Engineer: The target is the bacterial outer membrane lipoprotein carrier protein LolA.

Target sequence: MPSLLGIGGVASSEGSLHPAGELHSVQAVFTQEKHLKILARPLISQGTLTFQSPQSLRWEYLQPMHTVLLLHDGHIDKRIEHDGHFERDNGSGVEAMQIVLQDIGSWLDGRFNDNPLFTVHRQDQQTLELRPRDPGMESMIQRIELRLGAQKGVVEQVTIVEGDEDFTVITFSQVVLNEEIPANRFTTP

Starting minibinder: LLYDPDNEDNPVSPRTSAVLYIIYLFWKSLAIPILKMVAKELREAGDPRADAVEKEIAKLEAEQ

This is the structural model for those sequences.
């Protein structure tokens, strides 16, 4: 009975401006745990995620340090707050991030169906496993595990396995989908 | 993060995977300053675990 009537959730019949079920923005709160063998307790970070398709991201750590990553118009802007104001941080990590961001455009223009960075394998109904294709990446990331949330299309948790006892867990909550996001959220810290 | 629930063969897009990797690189770039804060606090408390944390920082700096 629910499966037959569940078809009534097909939003396409309501004349949407977007294809039914298309997700184009996400806002969420996250908690991040960095587990290291040398530490008795994980390092806890907290922050927010704001994403707007196709290419806008705000990833903000509020604790322990107030740091913002902005992806917009093919550019990376990393800011760190000191004494109430943000300063641009152009460390070596920024260059690597920009290279990856620039490569996205090439991949999408080439109409690739395969994921160029990772092989993707479904482990069960709620879990996807990503393994790096590149040996250089394998030296830093053994695998990424995605736990799929109750809301279709939304990842609830990301686990990045870096070593046997070294891993990072990011858990999302307070997820808001498809709300309008002011453009300046992606250009100002 | 988003995935495609209707695409069983390719549920994670190239764009999503690139964003995941960029987020990882961003966090990695912050690990050193955060661990330095931890080491300083441990050192000031006289906690010998400061030595192990400083060794990890040195390892991470060498990987850059």
């Amino acid at each position: 009975m629910p499966s037959l009537l569940g078809i009534g959730g097909v939003a396409s019949s309501e004349g949407s401006l977007h294809p039914a079920g298309e997700l184009h923005s996400v806002q969420a709160v996250f908690t991040q745990e960095k587990h290291l063998k040398i530490l008795a307790r994980p390092l806890i970070s907290q922050g927010t995620l704001t994403f707007q398709s196709p290419q806008s991201l705000r990833w903000e750590y509020l604790q322990p340090m107030h740091t913002v990553l902005l992806l917009h118009d093919g550019h990376i802007d990393k800011r760190i707050e000191h004494d109430g104001h943000f300063e641009r941080d152009n460390g070596s990590g920024v260059e690597a991030m920009q290279i990856v961001l620039q490569d996205i455009g090439s991949w999408l223009d080439g109409r690739f169906n395969d994921n160029p960075l990772f092989t993707v394998h479904r482990q069960d109904q709620q879990t996807l496993e990503l393994r790096p294709r590149d040996p250089g990446m394998e030296s830093m990331i053994q695998r990424i595990e995605l736990r799929l949330g109750a809301q279709k299309g939304v990842v609830e948790q990301v686990t990045i396995v870096e070593g046997d006892e070294d891993f990072t867990v990011i858990t999302f909550s307070q997820v808001v989908l498809n709300e309008e996001i002011p453009a300046n959220r992606f250009t100002t810290p | 993060l988003l995935y495609d629930p209707d695409n069983e063969d390719n549920p994670v897009s190239p764009r999503t995977s690139a964003v995941l990797y960029i987020i990882y690189l961003f966090w990695k770039s912050l690990a050193i300053p955060i661990l330095k804060m931890v080491a300083k606090e441990l050192r000031e408390a006289g906690d010998p675990r400061a030595d192990a944390v400083e060794k990890e920082i040195a390892k991470l700096e060498a990987e850059q």

Analyst: All structures and outcomes here are computed predictions, untested by experiment.

Engineer: The first trial changes the binder's F to M at position 26 and L to Y at position 30. Both original residues touch LolA's Y61 and T67, and F26 reaches several neighbours too. True or false: this costs some binding.

Analyst: False; predicted binding improves, and this becomes the working design. M26 keeps most of the old contacts, while Y30 adds packing against LolA's P64 and M65 and hydrogen bonds to the backbone of Q63 and M65. Gripping that loop may explain the gain, though neither mutation is tested alone.

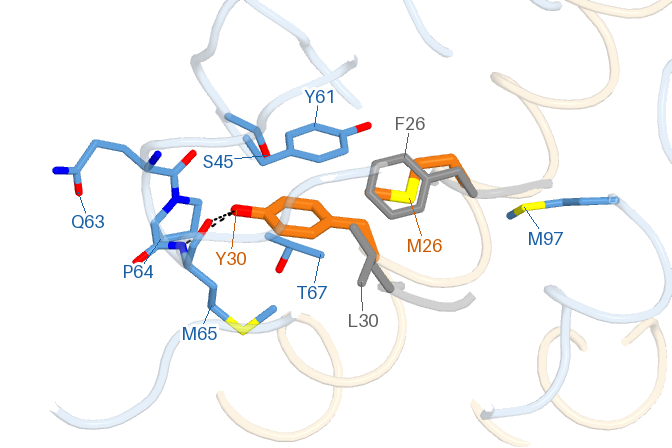
F to M at position 26 and L to Y at position 30, with old side chains gray, new ones orange, and target residues including Y61, Q63 and M65 blue. The close-ups each come from a single predicted structure, whose polar contacts are dashed; the description keeps to bonds found in a majority of the models.

Engineer: Next come P to R at position 33 and E to R at position 63, replacing residues that touch LolA's M65 and M140, respectively. Would the complex be more or less stable?

Analyst: More stable, as modelled, so both carry forward. R33 keeps the target's M65, reaches I80 and hydrogen bonds to T67, while R63 has no lasting contact. Arginine's reach may help, as may removing a proline from the helix.

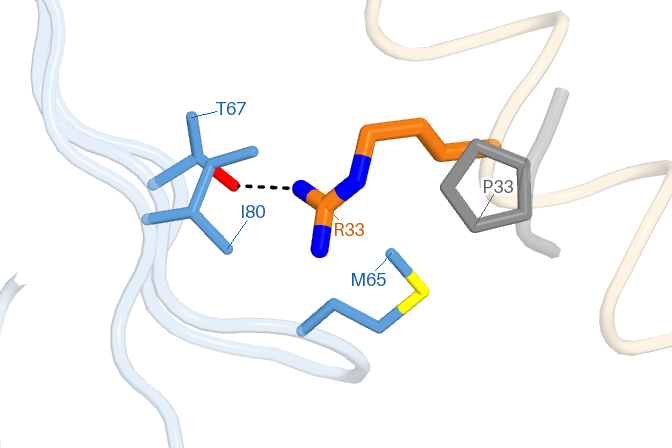
P to R at position 33, beside LolA's M65, T67 and I80.

Engineer: Binder P11 rests on LolA's V120 and L128, R33 bonds to its T67, and L60 grazes its M140. Would P to I at position 11, R to M at position 33 and L to V at position 60 outcompete the working design?

Analyst: Plausibly not; they are predicted to be evenly matched, so the working design stays. I11 keeps only LolA's L128, and V60 meets its M140. M33 retains the packing without the hydrogen bond, suggesting that bond is dispensable.

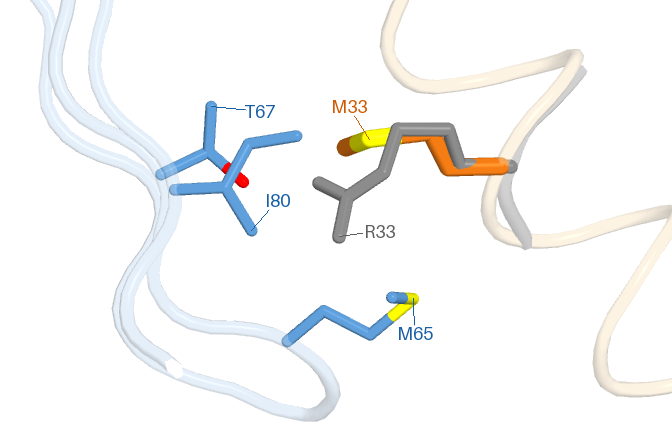
R to M at position 33, beside LolA's M65, T67 and I80.

Engineer: Binder S17 hydrogen bonds to LolA's N115, I23 touches its L57 and W59, and V38 its L43. Are S to N at position 17, I to Q at position 23 and V to E at position 38 likely to strengthen binding?

Analyst: No, predicted binding weakens. N17 bonds to the target's L117 backbone instead, Q23 loses L57, and E38 stays against L43. Placing polar groups against greasy surfaces is a plausible cost.

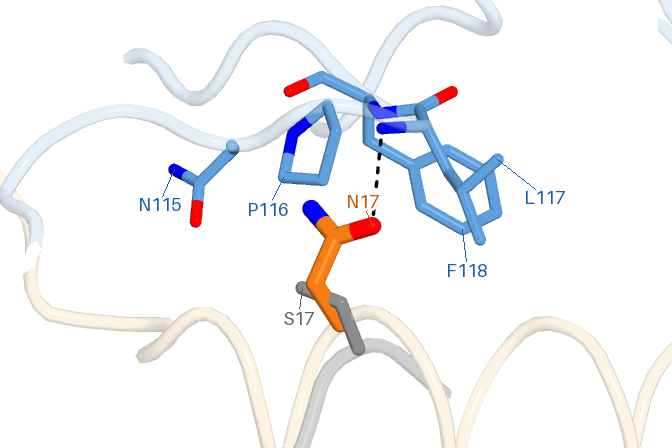
S to N at position 17, near LolA's N115, L117 and F118.

Engineer: Binder Y24 lies against LolA's M137 and I141, and K28 against its M140. Could you help me understand how Y to K at position 24 and K to Q at position 28 affect recognition?

Analyst: Predicted recognition suffers greatly. K24 forms a salt bridge with the target's E162, but lies among M140, I141 and I160, while Q28 only brushes M140. The charge pair may not repay losing an aromatic ring in hydrophobic surroundings.

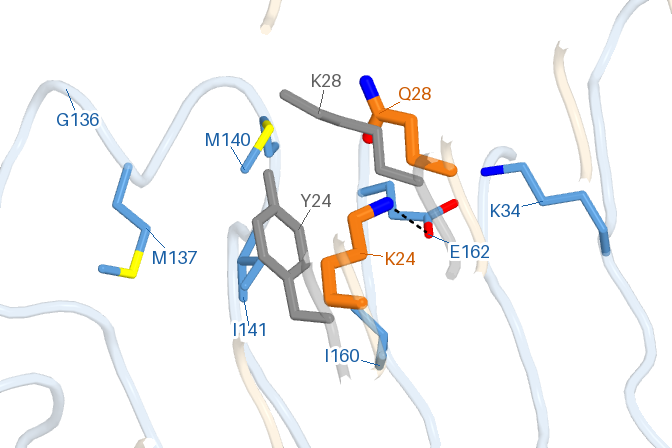
Y to K at position 24 and K to Q at position 28, near LolA's M140, I141 and E162.

Engineer: Binder Y30 bonds to LolA's backbone, and R33 contacts its M65, T67 and I80. True or false: Y to L at position 30 with R to E at position 33 costs binding.

Analyst: True, and the predicted loss is large. L30 cannot make those hydrogen bonds, and E33 keeps only the target's M65. Together they probably loosen the hold on this loop.

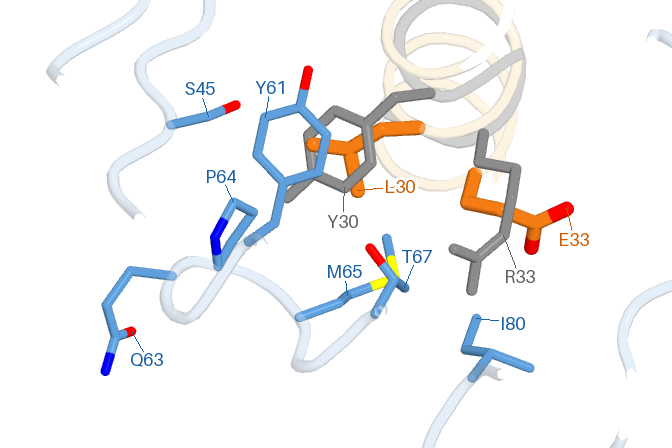
Y to L at position 30 and R to E at position 33, near LolA's Y61, M65 and T67.

Engineer: Consider V to W at position 19, Y to S at position 24 and Y to V at position 30. V19 touches LolA's F51 and Q55, and the tyrosines sit by its I141 and M65. Is the complex more or less stable?

Analyst: Far less stable, by prediction. W19 meets the target's L57, S24 hardly reaches anything, and V30 keeps only Y61. Small replacements probably leave gaps, though the bulky tryptophan could also contribute.

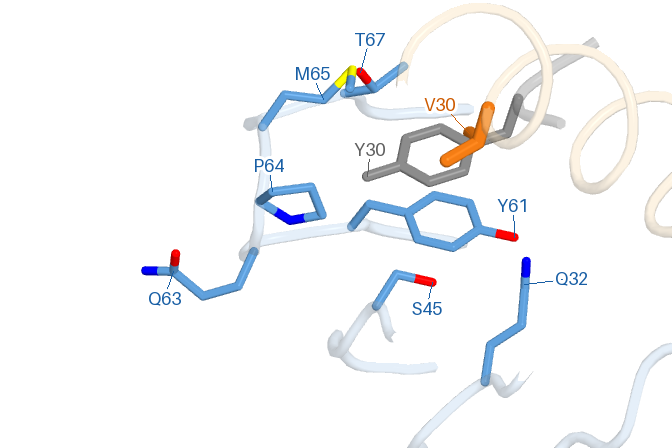
Y to V at position 30, near LolA's Y61, Q63 and M65.

Engineer: Binder R15 lies along LolA's P54, Q55 and I104, and Y24 against its M137 and I141. Would R to K at position 15 with Y to Q at position 24 outcompete the working design?

Analyst: No, it is expected to lose badly. K15 makes only glancing contacts, and Q24 keeps just the target's I141. Again a large loss accompanies removing the ring at 24, although that change is never isolated.

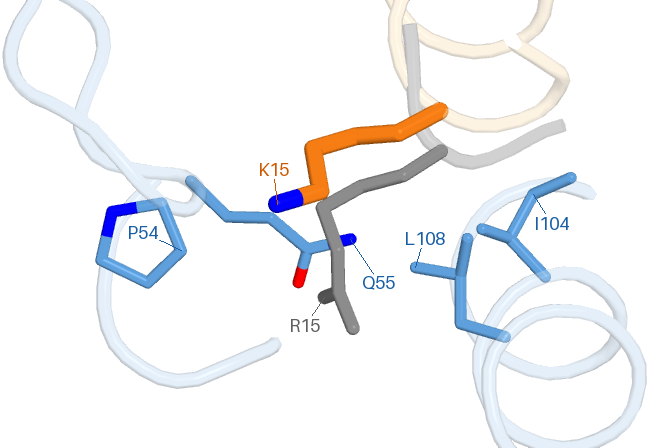
R to K at position 15, near LolA's P54, Q55 and L108.

Engineer: Binder V12 touches LolA's V120 and bonds through its backbone to N115; binder M37 touches LolA's P64 and M65. Are V to R at position 12 and M to W at position 37 likely to strengthen binding?

Analyst: No, modelled binding is weaker. W37 keeps the same partners, while R12 stays against its own but loses the hydrogen bond. Arginine may unsettle that binder loop.

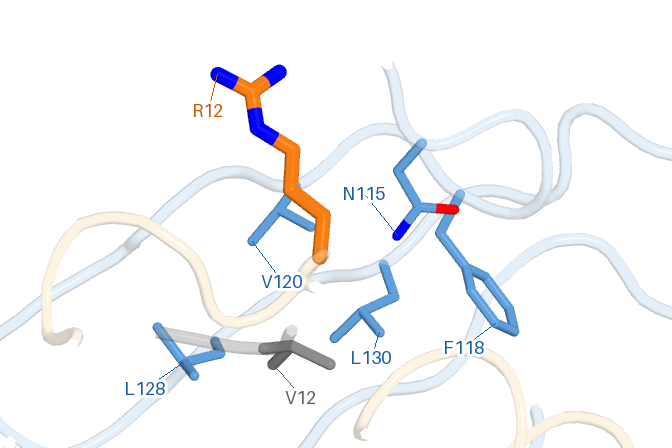
V to R at position 12, near LolA's N115, V120 and L130.

Engineer: I wonder how A to M at position 18 and A to I at position 52 affect recognition. The alanines touch LolA's I104 and I38, respectively.

Analyst: Predicted recognition is essentially unchanged, so neither is kept. M18 reaches the target's Q55, L71 and L101 instead, and I52 stays on I38. Extra bulk seems tolerated but unrewarded.

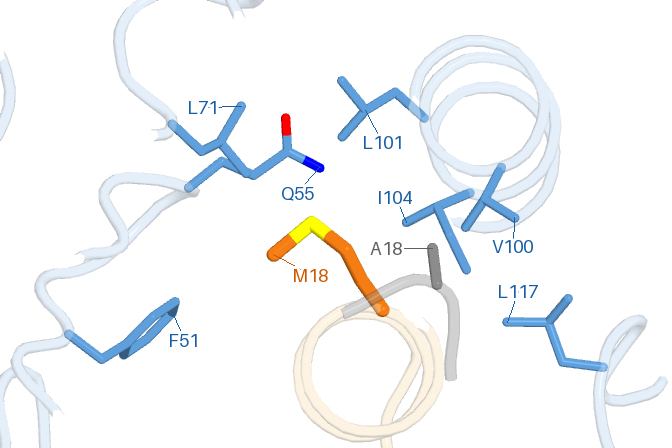
A to M at position 18, near LolA's Q55, L71 and L101.

Engineer: Binder Y24 and W27 both touch LolA's I141, W27 hydrogen bonds to its T168, and Y30 to its backbone. True or false: Y to F at position 24, W to Y at position 27 and Y to L at position 30 cost binding.

Analyst: True, predicted binding drops. F24 remains well packed, Y27 shifts to the target's Q32, K34 and Y61, and the hydrogen bonds from positions 27 and 30 disappear. Their loss is a plausible cause.

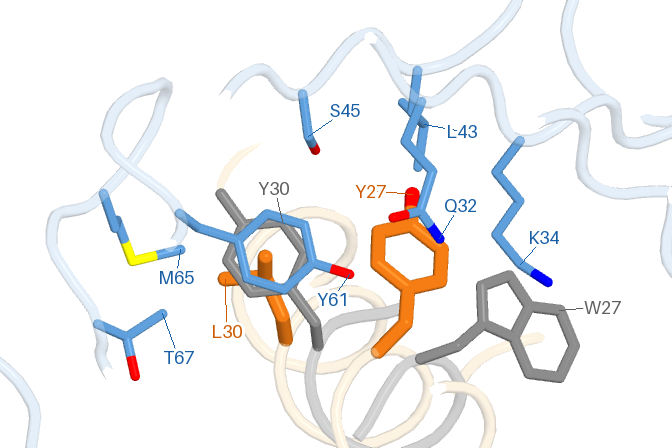
W to Y at position 27 and Y to L at position 30, near LolA's K34, Y61 and M65.

Engineer: Binder L25 touches LolA's A96 and M97, while Q64 has no consistent partner. With L to V at position 25 and Q to A at position 64, is the complex more or less stable?

Analyst: About equally stable in the prediction, so neither carries forward. V25 touches the target's G93 and M97, and A64 skims G136 and S139. A smaller hydrophobic residue apparently suffices at 25.

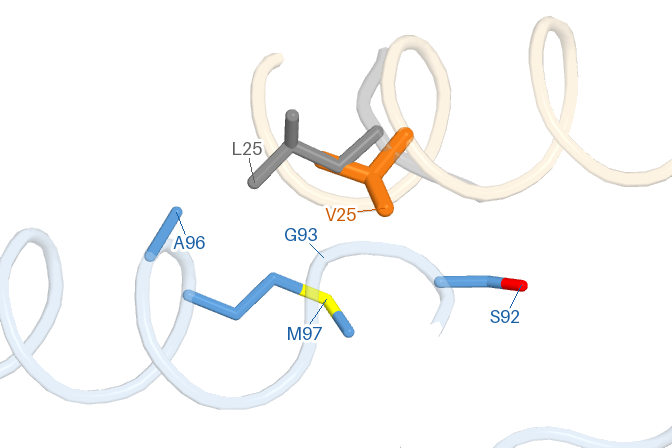
L to V at position 25, near LolA's G93, A96 and M97.

Engineer: Now take L to I at position 1, A to F at position 18 and V to L at position 53. L1 sits around LolA's V26 and F51, A18 touches its I104, and V53 grazes its I38 and L39. Would this outcompete the working design?

Analyst: Plausibly not; the prediction is about even, and the working design stays. I1 moves to the target's V155 and F172, F18 adds L71, V100 and L101, and L53 settles onto I38 and L39. Losses elsewhere, including binder V12's hydrogen bond, may offset that packing.

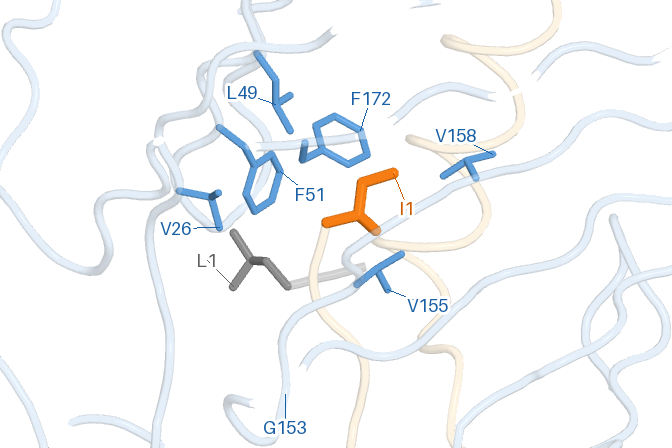
L to I at position 1, near LolA's V26, V155 and F172.

Engineer: Binder W27 contacts LolA's I141, I160, E162 and T168; binder I34 touches its L43, P64 and M65; R63 has no regular partner. Are W to E at position 27, I to Y at position 34 and R to Q at position 63 likely to strengthen binding?

Analyst: Yes, predicted binding improves, and all three join the working design. E27 forms a salt bridge with LolA's K34 and keeps a hydrogen bond to T168, despite the like charge of E162 nearby. Y34 adds packing and a backbone hydrogen bond at the target's I44, and Q63 meets its M140. Any of these could contribute.

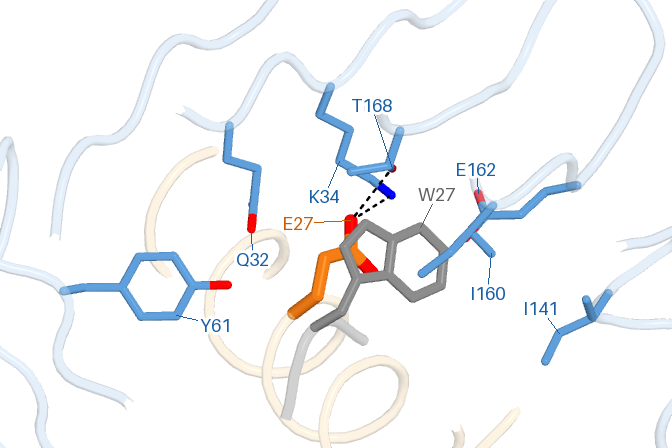
W to E at position 27, near LolA's K34, E162 and T168.

Engineer: Binder Y30 holds LolA's loop around M65, while E56 touches its L36 and I38, close to the acidic D166. How do Y to S at position 30 and E to W at position 56 affect recognition?

Analyst: Predicted recognition suffers greatly. W56 keeps the packing and removes the repulsion, but S30 merely brushes the target's Y61. Binder R33 and Y34 also lose hydrogen bonds, suggesting that Y30 helps seat its neighbours.

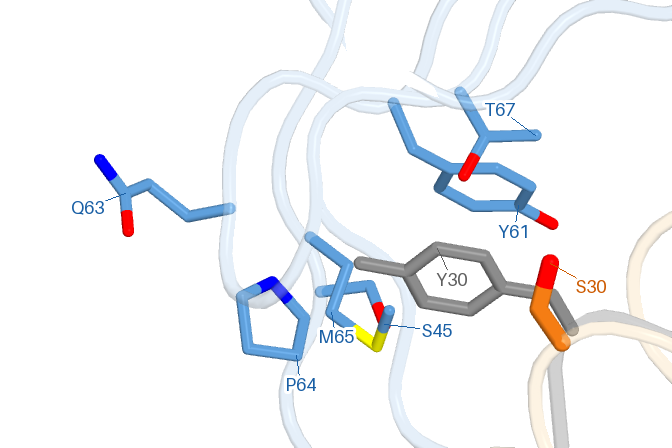
Y to S at position 30, near LolA's Y61, Q63 and M65.

Engineer: Binder L2 touches LolA's L23, V26 and F51, and R15 its P54 and Q55. True or false: L to V at position 2 with R to V at position 15 costs binding.

Analyst: False; predicted binding is retained, though neither is adopted. V2 keeps only the target's L23, and V15 meets its L108. Arginine seems unnecessary here, which points to position 24 in the earlier trial pairing 15 and 24.

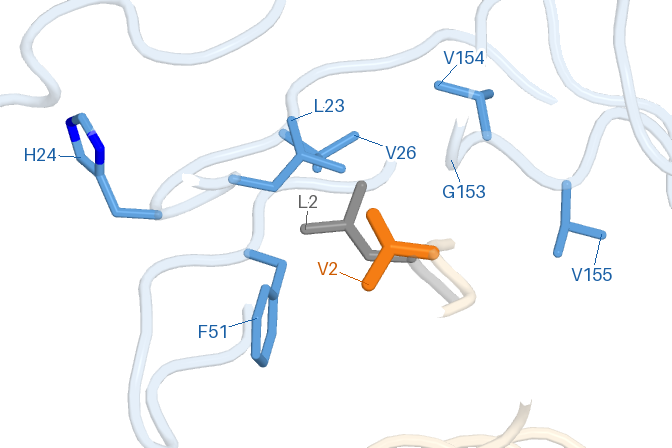
L to V at position 2, near LolA's L23, V26 and F51.

Engineer: Binder E27 pairs with LolA's K34, and Y34 bonds to its I44 backbone. Would E to D at position 27 with Y to F at position 34 outcompete the working design?

Analyst: Plausibly not; they are evenly matched as modelled, so neither mutation is kept. D27 preserves the salt bridge and hydrogen bonds to the target's Q32 and T168. F34 keeps the packing without the bond, so the hydroxyl seems optional.

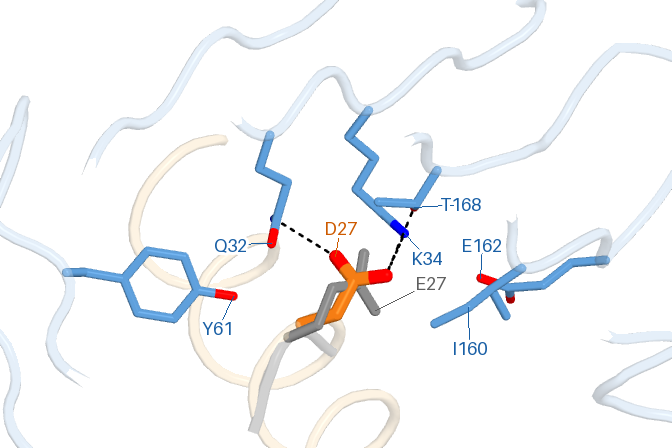
E to D at position 27, near LolA's Q32, K34 and T168.

Engineer: Which design is best overall?

Analyst: The working design with M26, E27, Y30, R33, Y34 and Q63. Its interface is modelled with confidence, and it is predicted to bind far better than the start.

Final sequence: LLYDPDNEDNPVSPRTSAVLYIIYLMEKSYAIRYLKMVAKELREAGDPRADAVEKEIAKLEAQQ

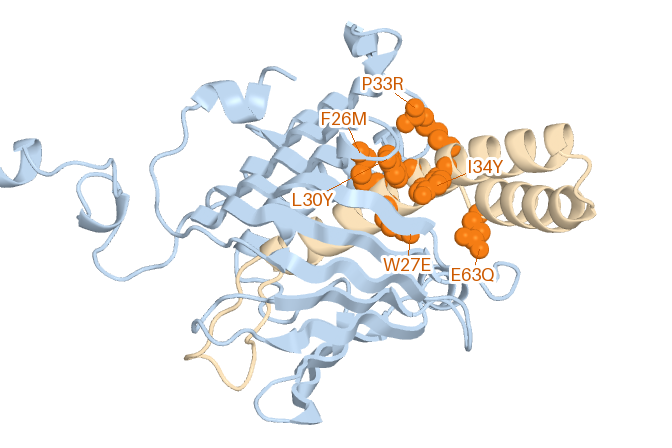
The final complex, with LolA pale blue, the binder pale orange and side chains that differ from the start as orange spheres.

Engineer: What does LolA want from a binder?

Analyst: Since the mutations come in groups, individual roles are inferred. The predictions favor a first helix anchored by an aromatic ring at 24, against LolA's I141 and I160, and tyrosine at 30, bonding to the backbone of its Q63 and M65. They also favor a combination of an acid at 27 facing the target's K34, a ring at 34 and glutamine at 63, with arginine or methionine at 33.

Binder positions 2, 15, 18 and 25 appear tolerant, though added bulk at 18 brings no evident gain. The predictions argue against small or polar nonaromatic residues at 24, against leucine, valine or serine at 30 and, more tentatively, against polar or charged replacements for the hydrophobic residues at 12, 23 and 38.